The target is transcription elongation factor GreA/GreB C-terminal domain-containing protein.

Target sequence: MDKQVLLDDVIAQLEQNVVTLTSAMEKTVDAATNEETVPEHKYDTLALEASYLAHGQAVRLEQVKSDIALLRKMVLNPFSSLDNVRLTAVVEIEDEDEVVSRFFVLPCAGGLTIEEATIKVVTPHSPLGKALIGKSIDDEVVVSIGEKLTHYAIIHLY

Starting minibinder sequence: SFEEKKEEAKELLKEVKKLLKEAKKLYKASKDKEQKHFLKVIIILFESLREGVKQEVKYAVNYGDEEKLEENIEELEPYVEFLERVYKFVKSEN

Folding the sequences together gives this model.
């Protein structure tokens, strides 16, 4: 398993998000400012309110840029069967039905799926991530999602 | 509960999508240049905002993050309320 390829895929997906959000913001600004002949104006109050709500988009864009910068500085650690789960680990867990799931432990980008569609990013502060951090191979991991408790065992660490 | 918040977030995303479809219909039917321009700006902006929140909801559902779902709901509610007011305002002008 080449973890740098996995990390690069996460970064590339985030970079695409930046392009998408930036394009949307540019189109919105262009549409608003290219009204050089627009009369004063029955829509001005609603347009101002829309601008306020767009602030959430700008905050999201800045967070994504910050996440990219953080990931680019990451040093990927090799893991052995004796190590504990920590940042940069790829963890394989098995549930009670012997279904295997794989997670890449990163400080951000939780929920992203990597191009293989079989690995998901998990962060240490999420419920699953909190349950995984500090555990090792063969440890039992119990995660509560909604009212359901799910039991996992850590079977591989990379 | 997590399941209640999951359903609420999904319903709010669906409502935003529905309101954007109605805004697009108003945009296509409008003969008022100022109204068409306003609707175009709103549609572009809120499609982007909805897509951003949709991805965050997908994450929160996948990892059982109830607190994140609550944040997503709080973000989506004003979007729905605003788009409803846009719809009513434009209809009253037509």
């Amino acid at each position: 398993m080449d973890k740098q390829v996995l990390l690069d895929d996460v970064i590339a997906q985030l970079e695409q998000n930046v392009v998408t959000l930036t394009s949307a913001m540019e189109k919105t600004v262009d549409a608003a400012t290219n009204e050089e002949t627009v009369p004063e104006h029955k829509y001005d109050t609603l347009a101002l309110e829309a601008s306020y709500l767009a602030h959430g988009q700008a905050v999201r864009l800045e967070q994504v840029k910050s996440d990219i910068a953080l990931l680019r500085k990451m040093v990927l650690n090799p893991f052995s069967s004796l190590d504990n789960v920590r940042l940069t680990a790829v963890v394989e867990i098995e549930d009670e039905d012997e279904v295997v799931s794989r997670f890449f432990v990163l400080p951000c980008a939780g929920g992203l799926t990597i191009e293989e569609a079989t690995i998901k990013v998990v962060t240490p502060h999420s419920p699953l991530g909190k349950a995984l951090i500090g555990k090792s191979i063969d440890d039992e991991v119990v995660v509560s999602i909604g009212e359901k408790l799910t039991h996992y065992a850590i079977i591989h660490l990379y | 509960s997590f399941e209640e918040k999951k359903e609420e977030a999904k319903e709010l995303l669906k409502e935003v999508k529905k309101l954007l479809k109605e805004a697009k219909k108003l945009y296509k039917a409008s003969k008022d240049k100022e109204q068409k321009h306003f609707l175009k700006v709103i549609i572009i902006l809120f499609e982007s905002l909805r897509e951003g929140v949709k991805q965050e909801v997908k994450y929160a559902v996948n990892y059982g993050d109830e607190e994140k779902l609550e944040e997503n709901i709080e973000e989506l509610e004003p979007y729905v309320e605003f788009l409803e007011r846009v719809y009513k305002f434009v209809k009253s002008e037509n």

All structures and binding effects described here are computed predictions, not measurements.

## Trial 1

I44V/G64F increases predicted affinity and becomes the running best. In the binder's second helix, Val44 keeps isoleucine's contact with target Lys27 and adds Ala31. The binder's loop glycine only grazed the target, whereas Phe64 rests against target Leu128 and Ile145. Added hydrophobic contact may outweigh the hydrogen bonds lost elsewhere, though neither substitution is tested alone.

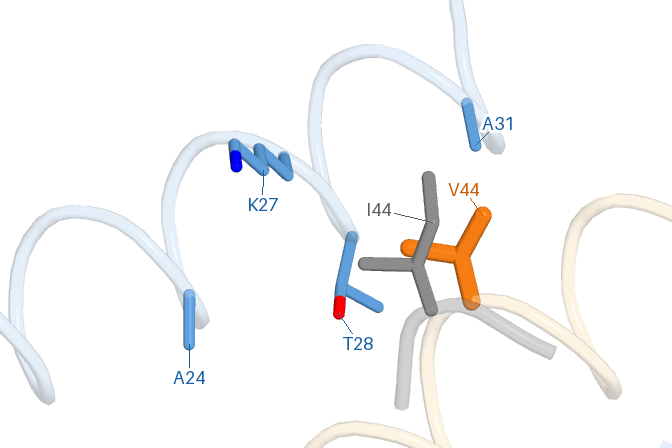
I44V beside target Lys27 and Ala31, with the old side chain gray, the new one orange and target residues blue. Each close-up shows one of several predicted models, with close polar atoms joined by dashes; a bond that most other predictions lack is treated as absent in the text.

## Trial 2

F2E/F38L/L45D/Y79T is predicted to bind much worse. Binder Glu2 and Leu38 retain their predecessors' contacts, but Thr79, in the third helix, loses tyrosine's packing on target Leu53. Binder Asp45 hydrogen-bonds to target Thr28 yet gives up Ala50 and puts a charge against Ala54, probably a costly group to bury.

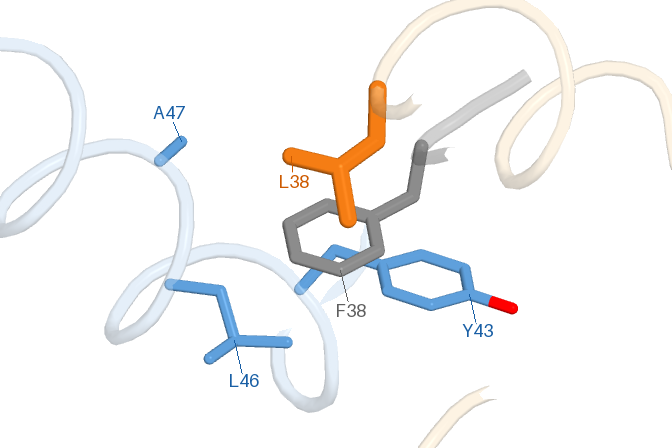
F38L with target Tyr43, Leu46 and Ala47.

## Trial 3

With E3R/I42F/F64Y, the modelled interaction gets weaker. Binder positions 3 and 42 stay marginal to the interface. Binder Tyr64 keeps target Ile145 but loses Leu128, so its hydroxyl may suit this nonpolar patch poorly.

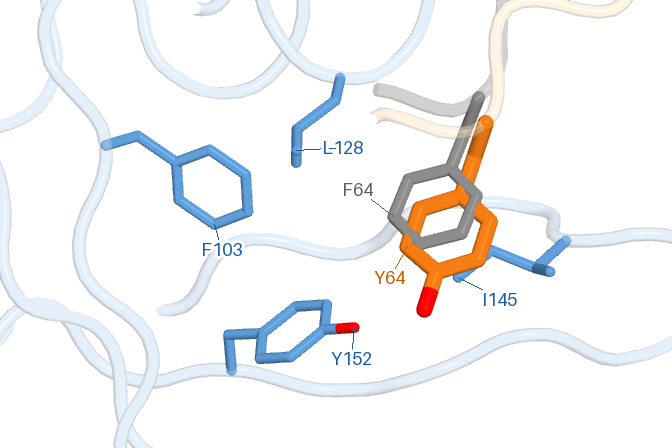
F64Y with target Leu128 and Ile145.

## Trial 4

E34F/V53T/F64L is strongly disfavored by the calculation. Binder Phe34 removes a like-charge pairing with target Glu40 and adds contact with Val38, while binder position 53 remains peripheral. Possible costs are binder Leu64 no longer reaching target Leu128 and the loss of binder Asp32's salt bridge to target Lys42.

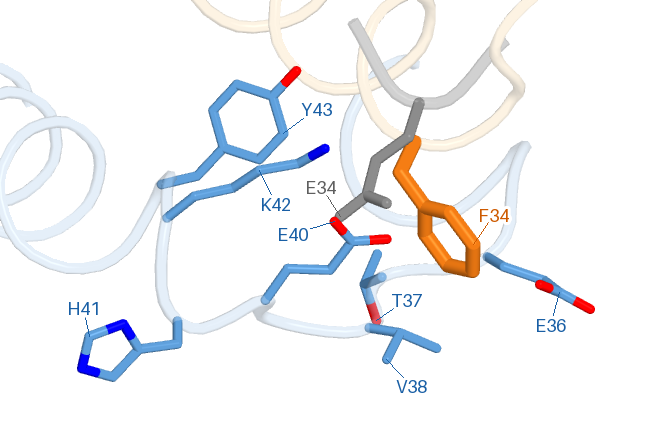
E34F with target Val38, Glu40 and Lys42.

## Trial 5

Predicted affinity decreases with K40E/D65F. Binder position 40 loses its faint contact with target Ala31 and Glu35, and its new negative charge may be unwelcome near that glutamate. In the binder's loop, Phe65 lies against target Ser126 and Pro127, which aspartate only brushed, but the pair brings no net gain.

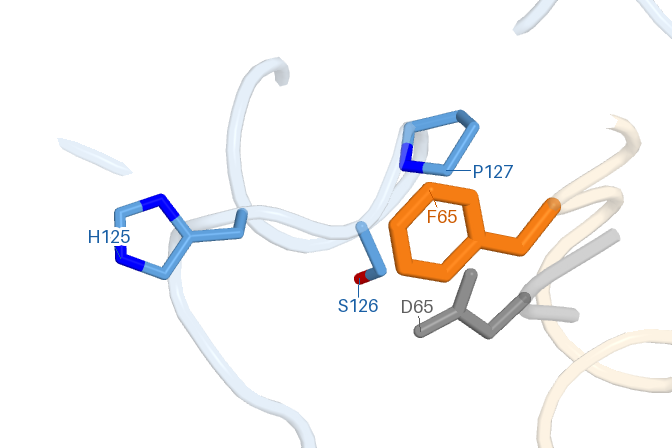
D65F with target Ser126 and Pro127.

## Trial 6

E56D/F64M weakens the modelled interaction. The shorter binder Asp56 preserves the salt bridge to target Arg60 but loses glutamate's packing against it. Binder Met64 touches target Ile145 without Leu128, suggesting that a flexible chain replaces the ring poorly.

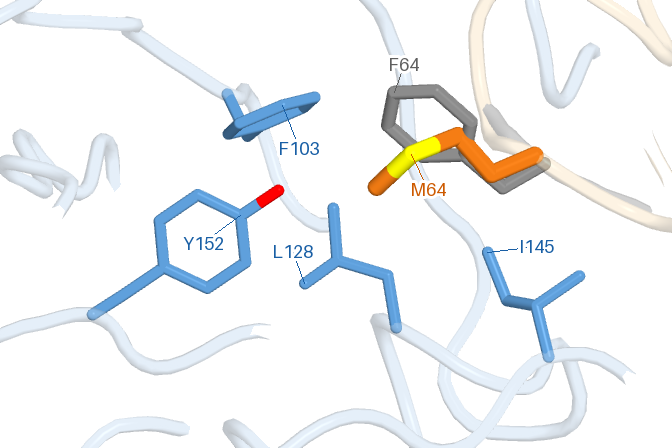
F64M with target Leu128 and Ile145.

## Trial 7

S1Q/E34M leaves predicted affinity essentially unchanged, and the running best stays. Gln1, at the binder's N-terminus, makes fuller contact with target Gly146 and Glu147. Binder Met34 trades the acidic neighbor, target Glu40, for Val38, which hints that the repulsion costs little.

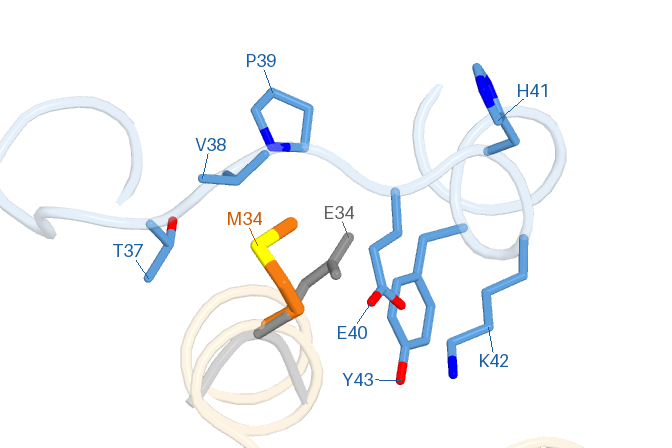
E34M with target Val38 and Glu40.

## Trial 8

The calculation heavily disfavors E4N/E75L. Binder Asn4 merely removes a like-charge approach to target Glu147. Leu75, in the binder's third helix, cannot replace glutamate's salt bridge to target Arg60, and binder Glu56 loses its bridge too. Leaving that arginine without acidic partners is the likely cost.

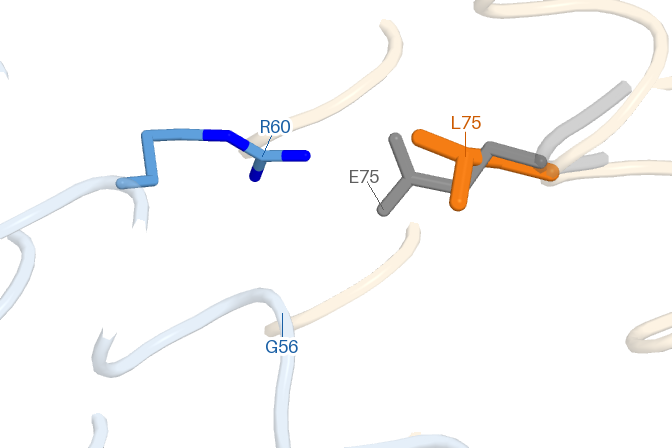
E75L with target Gly56 and Arg60.

## Trial 9

S48G/E56D/Y59L/Y63S is predicted to bind better and becomes the running best. All lie in the binder's second helix. Gly48 gives up a hydrogen bond to target Gln57, while Asp56 keeps target Arg60 and Leu59 keeps target Gly111 and Leu112.

Binder Ser63 sheds tyrosine's broad packing, from target Gly110 to Ser126, and binder Asn62 gains hydrogen bonds to target Lys120. Smaller side chains may let the helix end settle against the target's strands, although no single substitution can be credited.

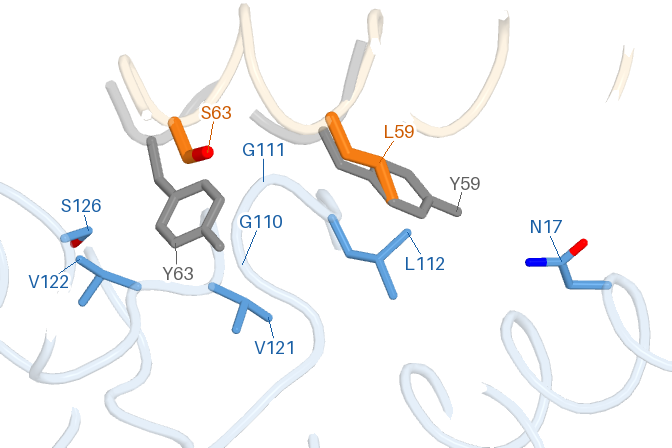
Y63S and Y59L with target Gly110, Gly111, Leu112 and Ser126.

## Trial 10

H37R/D56E/L59N/R85K has little effect on predicted binding and is not carried forward. Binder Arg37 keeps histidine's hydrogen bond to the target Ala32 backbone, and binder Glu56 and Lys85 keep the salt bridges to target Arg60 and Glu49. Binder Asn59 loses target Leu112, and binder Asn62 loses its hydrogen bonds to target Lys120, so those bonds may be dispensable.

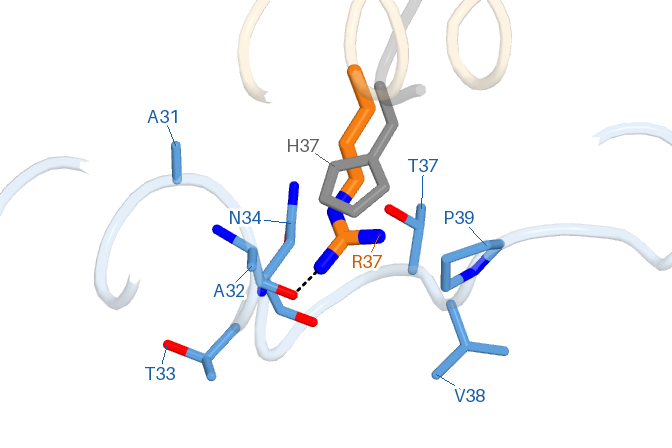
H37R with target Ala32 and Thr37.

## Trial 11

The modelled interaction gets far weaker with E34F/G48H/L49S/L59Q. Binder Phe34 and His48 gain contacts, the latter with target Ala24 and Lys27. However, binder Ser49 lacks leucine's packing on target Gly56 and Gln57, and binder Gln59 loses target Leu112. The missing hydrophobic bulk may contribute, as may the broken salt bridge from binder Asp32 to target Lys42.

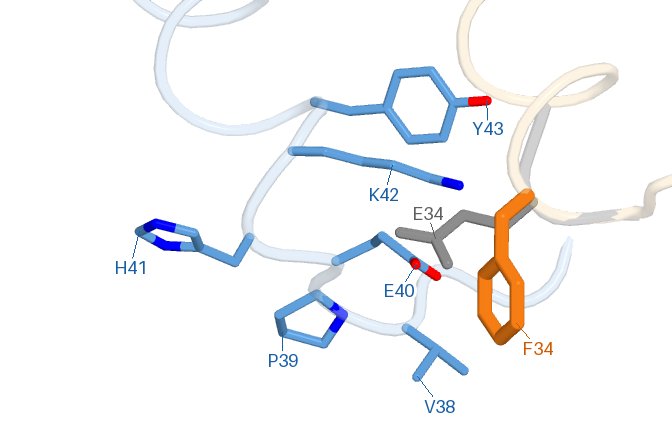
E34F with target Val38, Glu40 and Tyr43.

## Trial 12

L49F/F64Q is predicted to bind worse. Binder Phe49 shifts from target Gly56 toward Leu53 and Ala54 while keeping Gln57. Binder Gln64 still touches target Ile145, as phenylalanine does in the running best, but a polar amide is probably a poorer partner for it.

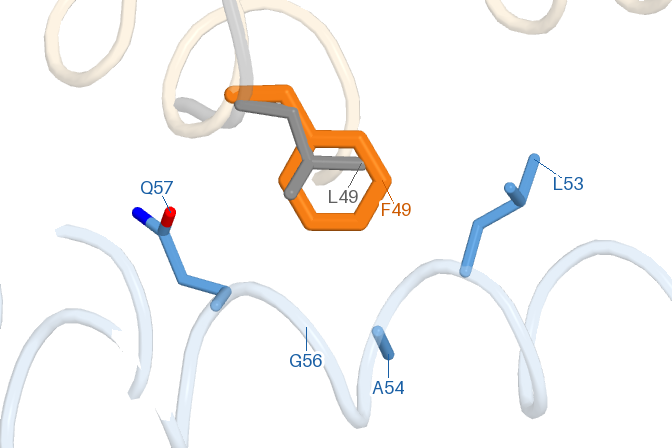
L49F with target Leu53, Ala54, Gly56 and Gln57.

## Trial 13

Predicted affinity decreases sharply with E34D/F38L/L49F/E75V. Binder Asp34 remains near target Glu40, binder Leu38 adds target Ala47, and binder Phe49 shifts as before. The clearest loss is the salt bridge to target Arg60, which binder Val75 cannot form, echoing trial 8.

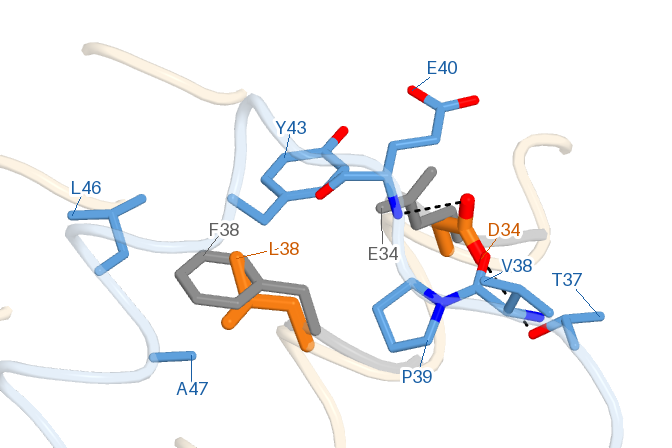
E34D and F38L with target Glu40, Tyr43, Leu46 and Ala47.

## Trial 14

D32Y/F38W/L49Q is disfavored by the calculation. Tyr32, in a binder loop, loses the salt bridge to target Lys42. Binder Trp38, perhaps too large, leaves phenylalanine's place on target Tyr43 and Leu46. Binder Gln49 hydrogen-bonds to the target backbone at Leu53 and Gln57, apparently without making up the difference.

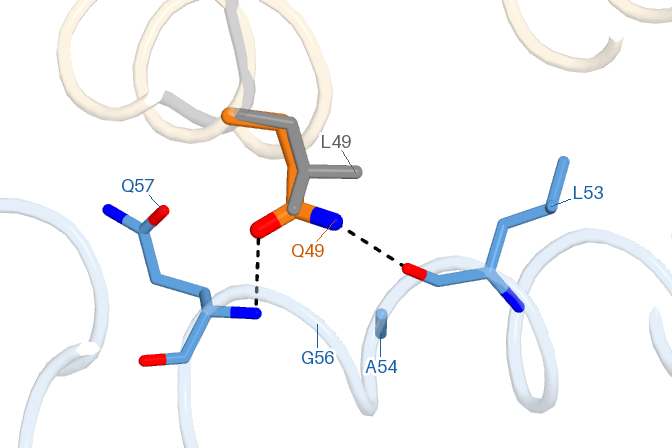
L49Q with target Leu53 and Gln57.

## Trial 15

K14E/L45A/Q55R strengthens the modelled interaction and becomes the running best. Binder position 14 has no stable target contact before or after, whereas binder Arg55 newly reaches target Asn17.

Binder Ala45 gives up leucine's packing on target Thr28, Ala50 and Ala54, while binder Phe38 gains target Ala47 and binder Leu49 regains target Ala54. The smaller residue may let the helices sit closer, but its effect is not isolated.

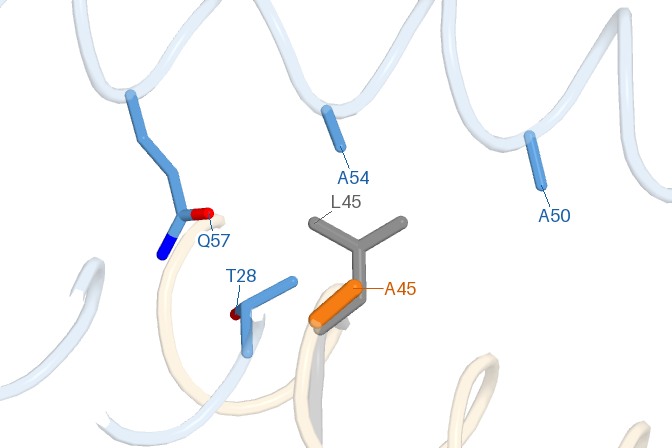
L45A with target Thr28, Ala50 and Ala54.

## Trial 16

F46Y/D56E decreases predicted affinity. Binder Tyr46 gains a hydrogen bond to the target Ala50 backbone but loses phenylalanine's packing on Leu53. Binder Glu56 keeps the salt bridge to target Arg60 and was also part of the neutral trial 10, making the tyrosine the likelier cause.

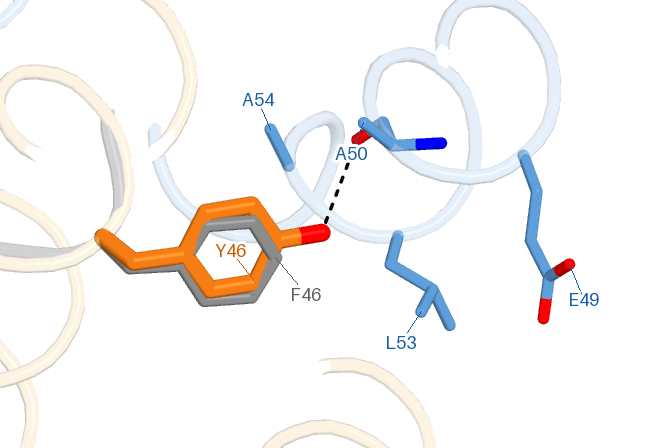
F46Y with target Ala50 and Leu53.

## Trial 17

G52I/S63G is predicted to bind far worse. Binder Ile52 presses on target Leu21, Gln57 and Arg60, where glycine made little contact, and binder Gly63 loses most of serine's light contacts. Binder Phe38 and Leu49 also lose some packing. Isoleucine may wedge the helices apart, or the new glycine may destabilize the helix end.

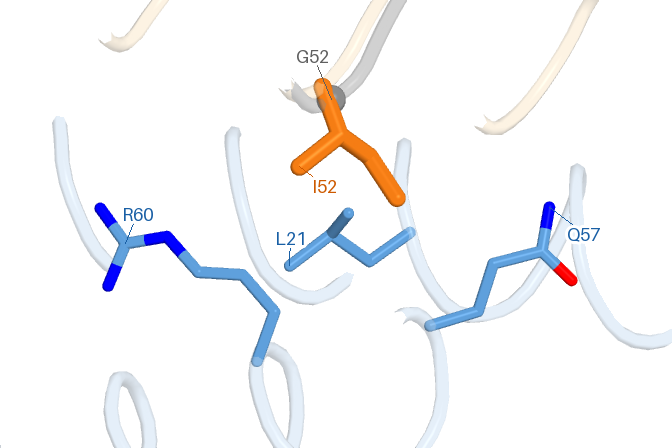
G52I with target Leu21, Gln57 and Arg60.

## Trial 18

With S63A/E75D/Y79R/F82Y, the modelled interaction gets much weaker. Binder Ala63 keeps serine's light contacts, and binder Asp75 still pairs with target Arg60. Binder Tyr82 retains its packing and adds a hydrogen bond to the target Leu46 backbone. Binder Arg79 trades packing on target Leu53 for a backbone hydrogen bond. Added polarity on this hydrophobic face may be costly, but the contacts do not fully explain so large a drop.

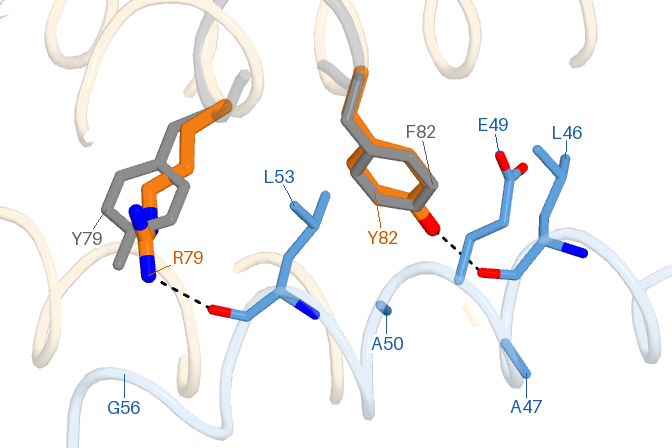
F82Y and Y79R with target Leu46, Ala50 and Leu53.

## Final design

The best design comes from trial 15 and carries K14E/I44V/L45A/S48G/Q55R/E56D/Y59L/Y63S/G64F. It is predicted to bind far better than the start, with a confidently modelled interface.

Final sequence: SFEEKKEEAKELLEEVKKLLKEAKKLYKASKDKEQKHFLKVIIVAFEGLREGVKRDVKLAVNSFDEEKLEENIEELEPYVEFLERVYKFVKSEN

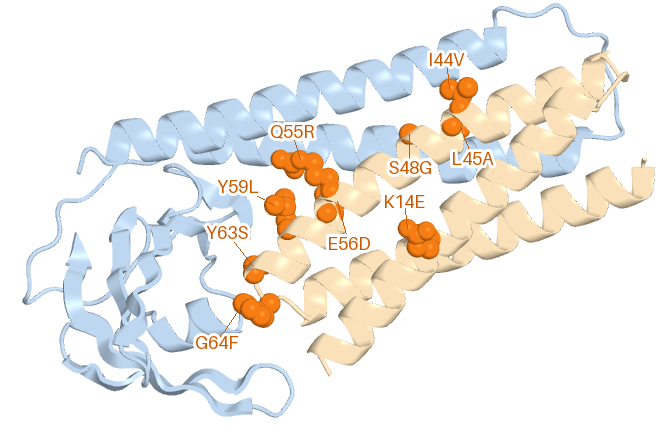
The final complex, with the target pale blue, the binder pale orange and side chains that differ from the start as orange spheres.

## What the predictions favor

The calculations favor aromatic packing on target Tyr43, Leu46, Ala50 and Leu53, supplied by binder Phe38, Phe46, Tyr79, Phe82 and Phe89. Binder Val41, Val44 and Leu49 extend the hydrophobic face along the target's helices. At the far end, the preferred designs place binder Leu59 on target Leu112 and binder Phe64 on target Ile145.

Complementary charges border this face. Target Arg60 is best met by binder Glu75 and an acid at binder position 56. Binder Asp32 and Glu93 pair with target Lys42, and a basic residue at binder position 85 pairs with target Glu49. The best design also has Arg55 reaching target Asn17, and small residues at binder positions 45, 48, 52 and 63.

The predictions argue against removing the charge at binder position 75, adding bulk at 48 or 52, replacing Phe64, and trading hydrophobic packing for hydrogen bonds around target Ala50 and Leu53. Because every trial combines substitutions, these preferences for individual positions remain inferences.